Student: This site on the DUF503 domain-containing protein combines a strand, whose backbone needs hydrogen-bond partners, with a helix that mixes charged, polar and greasy side chains. How can one nanobody satisfy both?

The target sequence is: MIVSMIQLIFEIPDVDSIKEKRRIIRSVKDKLQHRFHMSAAEVDLQDSLSFAQIGGALVSNSKTFGETVMQKAFEMIEKEVPVRIQDMSIHSEEF

The starting binder is: EVQLLESGGGEVQPGGSLRLSCAASGFTFSDYPMSWYRQAPGKQREWVSIIFSNGGTFYAESVKGRFTISRDNAKNTLYLQMSSLRAEDTAVYYCARPKEENSYYLNSGFPYWGQGTLVTVKP

Tutor: Every structure and outcome here comes from prediction, with no binding measurements behind it. Numbering runs sequentially along each chain, without an antibody scheme.

At the start, binder CDR3 residues N102, Y104 and L106 pair backbone to backbone with target S92, I90 and M88. Binder S103 meets target H91, Y105 lies against target D87 and S89, and N107 bonds to target Q86 and D87. In CDR2, binder F52, N54 and F58 gather around target Q71 on the helix, while framework K64 forms a salt bridge with target E78. The best design so far is the parent for each edit.

Student: Does N102G reduce the binder's affinity for the target?

Tutor: Yes, predicted affinity decreases, so the parent stays. Binder N102 bonds to the target S92 backbone through both its main chain and its side chain. Glycine keeps the main-chain pairing and extends it to target H91, but has no side-chain amide. That loss, or a floppier loop, may be the cost.

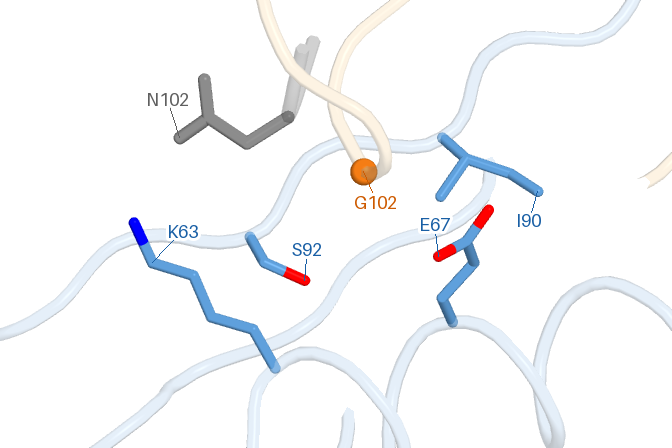
N102G near target K63, E67, I90 and S92, with the old side chain gray, the new residue orange and target residues blue. The close-ups each come from a single predicted structure, whose polar contacts are dashed; only those that persist from model to model count as bonds in the text.

Student: Can the F52R variant out-bind the parent?

Tutor: No, it is predicted to fall far short. Binder F52 rests on target Q71 and I90, bridging helix and strand. With arginine, no reliable binding arrangement emerges. A charged group is probably a poor substitute for a ring beside that isoleucine.

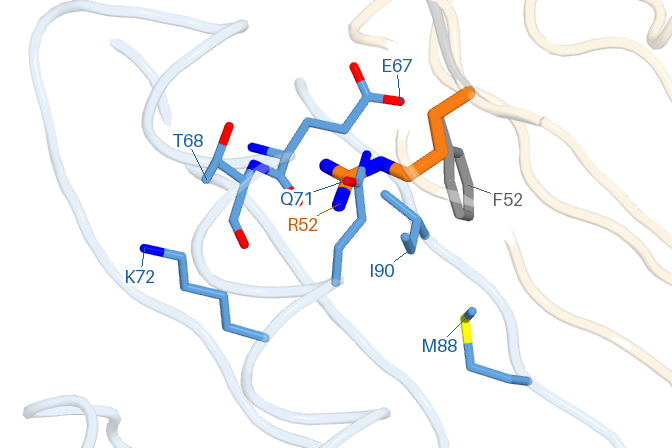
F52R laid onto the parent's pose, near target E67, Q71, M88 and I90.

Student: What does Y104F do to the strength of the complex?

Tutor: It weakens the modelled complex. Binder Y104 lies against target I90 and pairs with its backbone. Phenylalanine lacks only the hydroxyl, which suggests that this polar tip matters, but the variant's placement is too uncertain to show why.

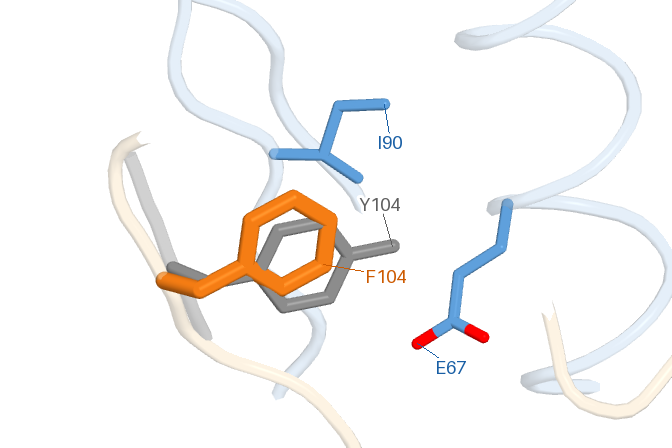
Y104F beside target E67 and I90.

Student: Is binding lower or higher after Y104R?

Tutor: Much lower, by prediction. The binder has no dependable position on the target. Arginine is long and can donate hydrogen bonds, but it may be unable to replace the aromatic face that covers target I90.

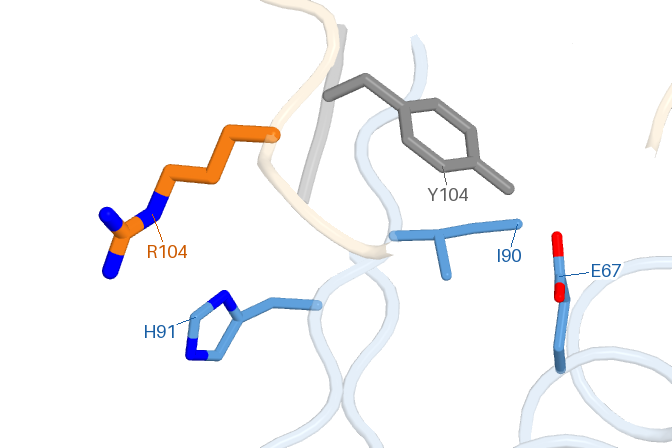
Y104R laid onto the parent's pose, near target E67, I90 and H91.

Student: Does Y104T reduce affinity?

Tutor: Yes, computed affinity drops sharply, and the docking is again uncertain. Threonine suits strands and has a hydroxyl, but it is short. Taken together, the substitutions suggest that this position benefits from both the ring and the hydroxyl of tyrosine.

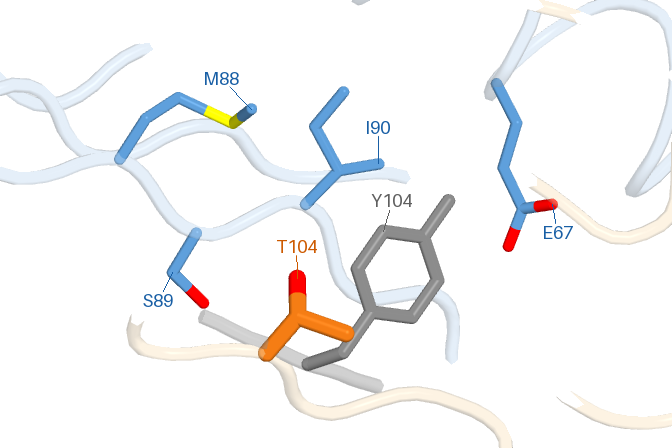
Y104T near target E67, M88, S89 and I90.

Student: Can S103Y out-bind the parent?

Tutor: No, it falls far short in the prediction, so the starting design remains the parent. Binder S103 touches and hydrogen-bonds to target H91, whereas the tyrosine variant cannot be placed reliably. A bulky ring may not fit where a small hydroxyl group does.

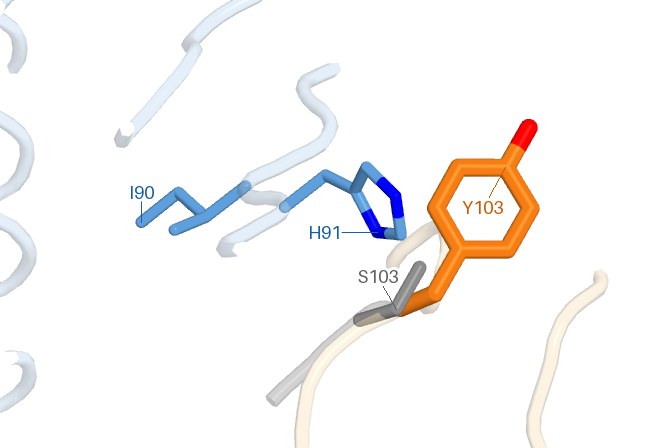
S103Y beside target I90 and H91.

Student: What does Y105T do to the strength of the complex?

Tutor: It is predicted to strengthen it, and the edit is carried forward. Binder Y105 leans on target D87 and S89, while threonine hydrogen-bonds to that serine. A short polar partner, with a branched shape that favors strands, plausibly suits this spot. Contacts also shift elsewhere: binder F58 leaves target Q71 and picks up E78, and binder N102 settles against target S92.

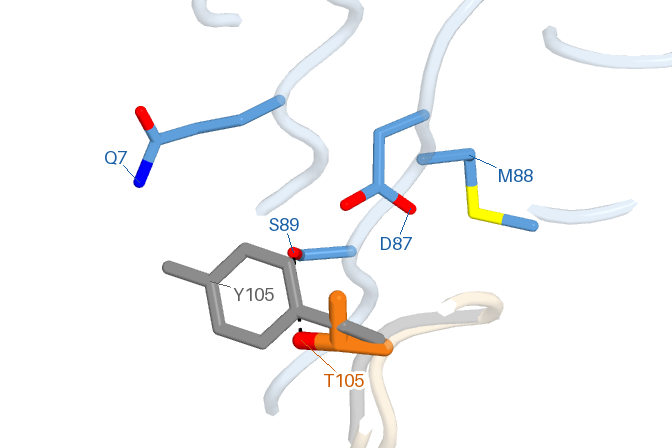
Y105T near target Q7, D87, M88 and S89.

Student: Is binding lower or higher after N107S?

Tutor: Neither; predicted binding is essentially the same, and the parent keeps N107. Serine preserves the hydrogen bonding to target D87, but gives up the packing there and the bond to the target Q86 backbone. Binder Y104 meanwhile gains contact with target M88. The lost contacts may be dispensable, or compensated.

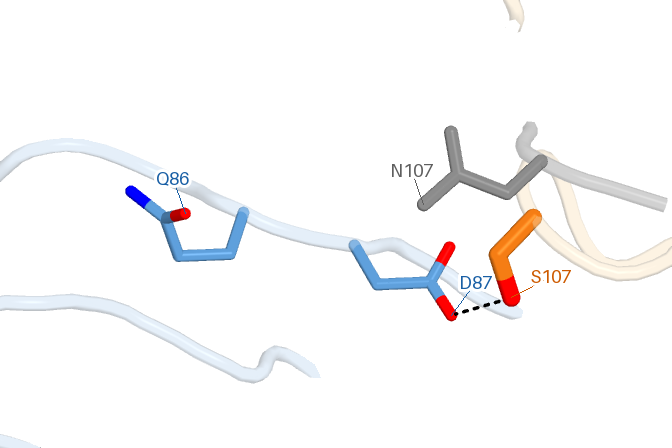
N107S beside target Q86 and D87.

Student: Do S53T, F58I and S103T together reduce affinity?

Tutor: No, predicted affinity increases, and all three join the parent. Binder S53 only grazes target E67 and Q71, whereas T53 hydrogen-bonds to that glutamate through backbone and side chain. Binder I58 sits on target Q71 and F74, where the old ring covered target F74, E78 and I85. Binder T103 holds target H91 as serine did. Binder F52 also regains target I90, and binder N54 regains target T68. The helix may be better matched, but no single edit can take the credit.

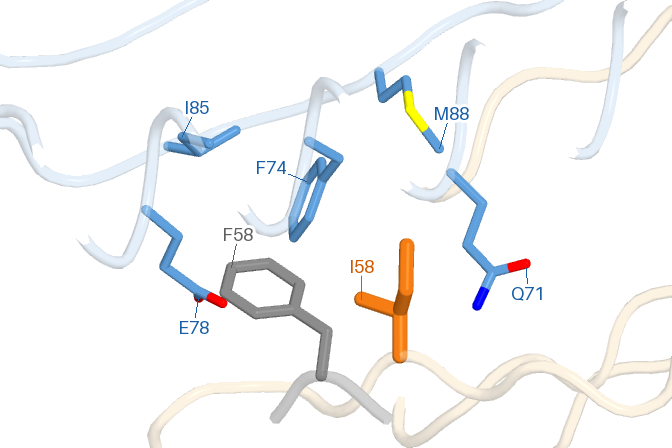
F58I near target Q71, F74, E78 and I85.

Student: Can F110L out-bind this parent?

Tutor: No, it is expected to fall far short. Neither side chain at binder position 110 touches the target steadily, so direct contacts don't explain it. Elsewhere, the side-chain bonds from binder T53 to target E67 and from binder T105 to target S89 disappear as other contacts form. Perhaps F110 supports the shape of CDR3.

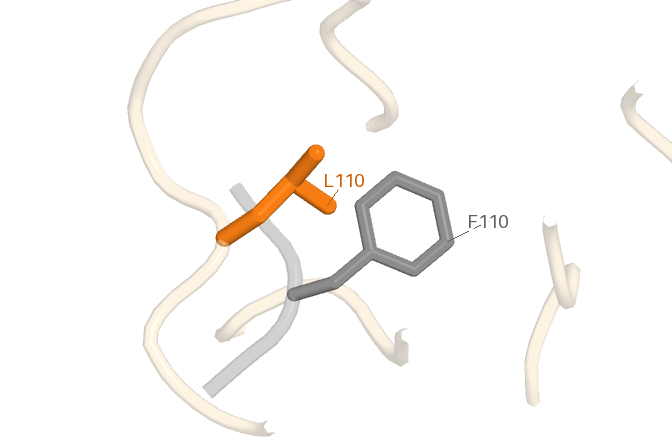
F110L, with no target residue close enough to be drawn.

Student: What does L106F do to the strength of the complex?

Tutor: It weakens it in the prediction. Both side chains lie against target M88, and the backbone pairing there survives, but the bond from the binder's backbone to target D87 is lost. The larger ring may nudge the loop out of line.

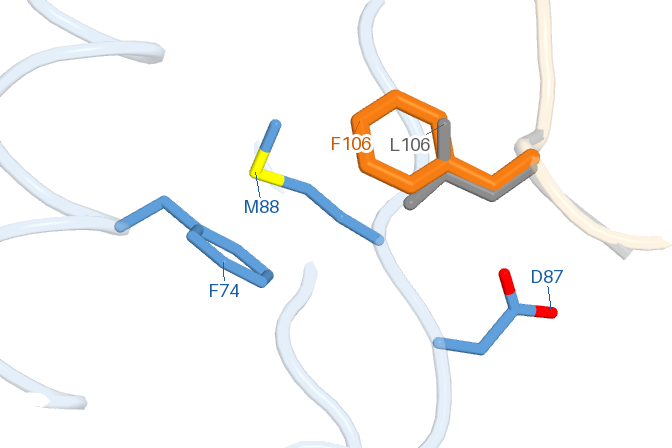
L106F near target F74, D87 and M88.

Student: Is binding lower or higher after N102S, T103S and Y104F together?

Tutor: Lower, as modelled, so none is kept. Binder S102 touches target K63 but loses asparagine's side-chain bond and packing with target S92. Binder S103 still holds target H91. Binder F104 stays on target I90 but cannot make the hydrogen bond to target E67 that tyrosine makes in this parent. That agrees with Y104F alone, though the effects can't be separated here.

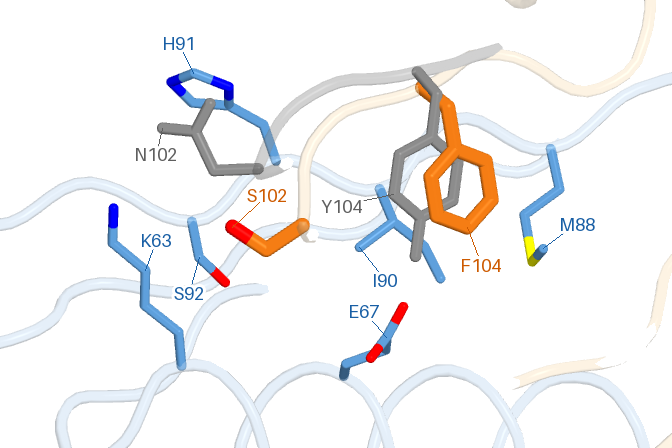
N102S and Y104F near target K63, E67, I90 and S92.

Student: Does N54G reduce affinity?

Tutor: No, computed affinity increases, and G54 enters the parent. Binder N54 hydrogen-bonds to target T68 and Q71, while glycine merely brushes target T64. However, binder T53 next door gains a bond to target T64. Glycine may let the loop turn more comfortably, and the old bonds may have offered little advantage over bonds to water.

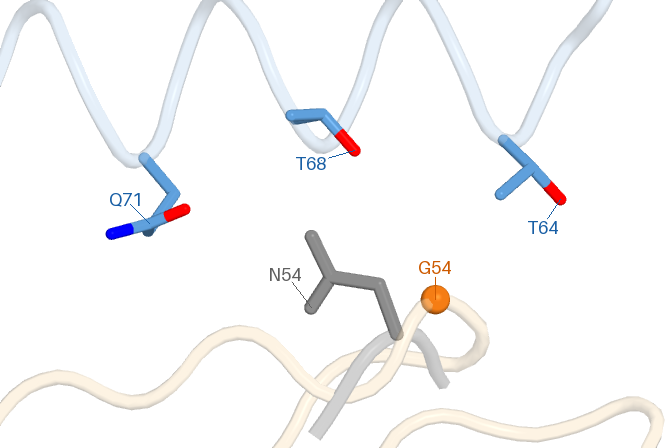
N54G near target T64, T68 and Q71.

Student: Can a design with Y59S, N102D and L106V out-bind the parent?

Tutor: No, it is predicted to fall far short. In the parent, binder Y59 hardly reaches target E78, while binder N102 and L106 grip the target strand at S92 and M88. The variant has no trustworthy pose. Added negative charge near an acidic site, or a shorter hydrophobic side chain, could hurt, but the cause is unresolved.

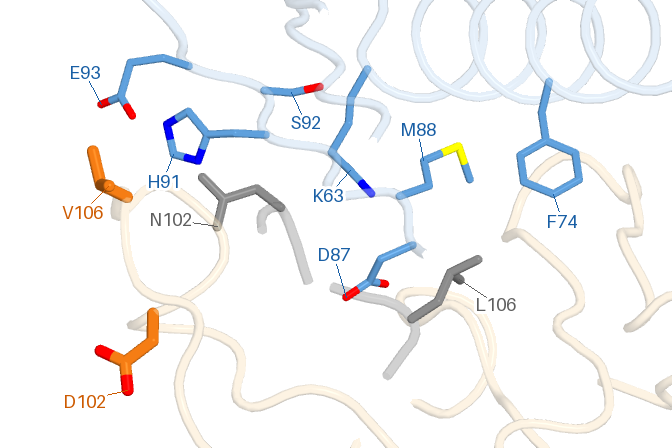
N102D and L106V laid onto the parent's pose, near target D87, M88, S92 and E93.

Student: What does T53Y do to the strength of the complex?

Tutor: It weakens the predicted complex. Binder T53 hydrogen-bonds to target T64 and E67, whereas tyrosine only rests against them. This polar patch seems to prefer a hydroxyl held close to the backbone.

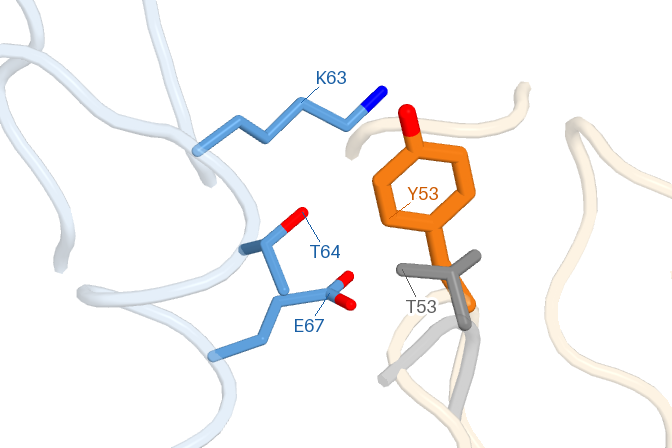
T53Y near target K63, T64 and E67.

Student: Is binding lower or higher after L106D?

Tutor: Far lower, by prediction. Binder L106 nestles against target M88 and bonds through its backbone to target D87 and M88, but the aspartate variant finds no convincing fit. It would probably remove hydrophobic contact while placing a negative charge beside target D87.

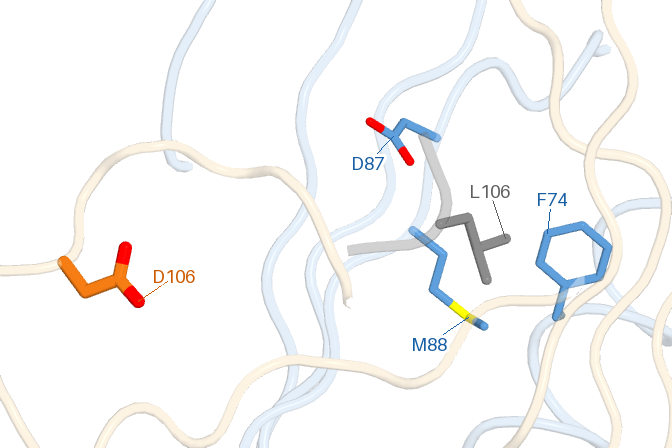
L106D laid onto the parent's pose, near target F74, D87 and M88.

Student: Which design comes out best overall?

Tutor: The one carrying S53T, N54G, F58I, S103T and Y105T. It is predicted to bind far better than the start, with a confidently modelled interface.

Its sequence is: EVQLLESGGGEVQPGGSLRLSCAASGFTFSDYPMSWYRQAPGKQREWVSIIFTGGGTIYAESVKGRFTISRDNAKNTLYLQMSSLRAEDTAVYYCARPKEENTYTLNSGFPYWGQGTLVTVKP

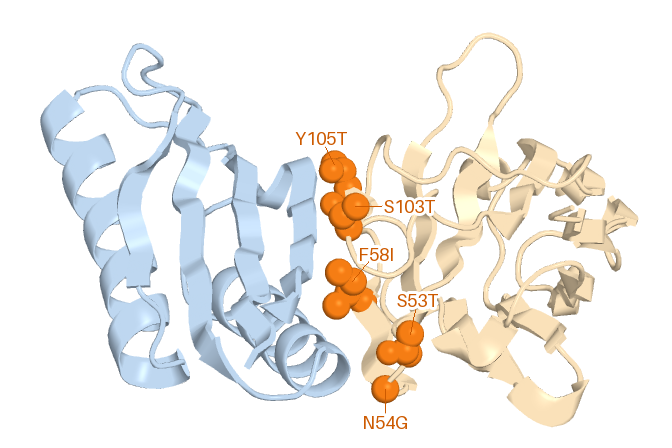
The whole final complex, with the target pale blue, the binder pale orange and side chains that differ from the start as orange spheres.

Student: So what does this target want from a binder?

Tutor: The predictions favor a CDR3 that pairs with the target strand. That means an amide at binder 102 for target S92, tyrosine at binder 104 for target I90 and E67, and leucine at binder 106 for target M88. Between them, small hydroxyl side chains at 103 and 105 suit target H91 and S89. Either asparagine or serine at binder 107 serves target D87.

Along the helix, they favor hydrophobic binder residues at 52 and 58, with threonine at 53 for target T64 and E67 and glycine beside it. Binder K64 keeps its salt bridge to target E78, although binder E61 leaves a like charge nearby.

They disfavor the charges tried at binder 52, 104 and 106, bulky rings at 53, 103 and 106, and loss of the hydroxyl or ring at 104. They also favor keeping binder F110, even though it makes no steady contact with the target.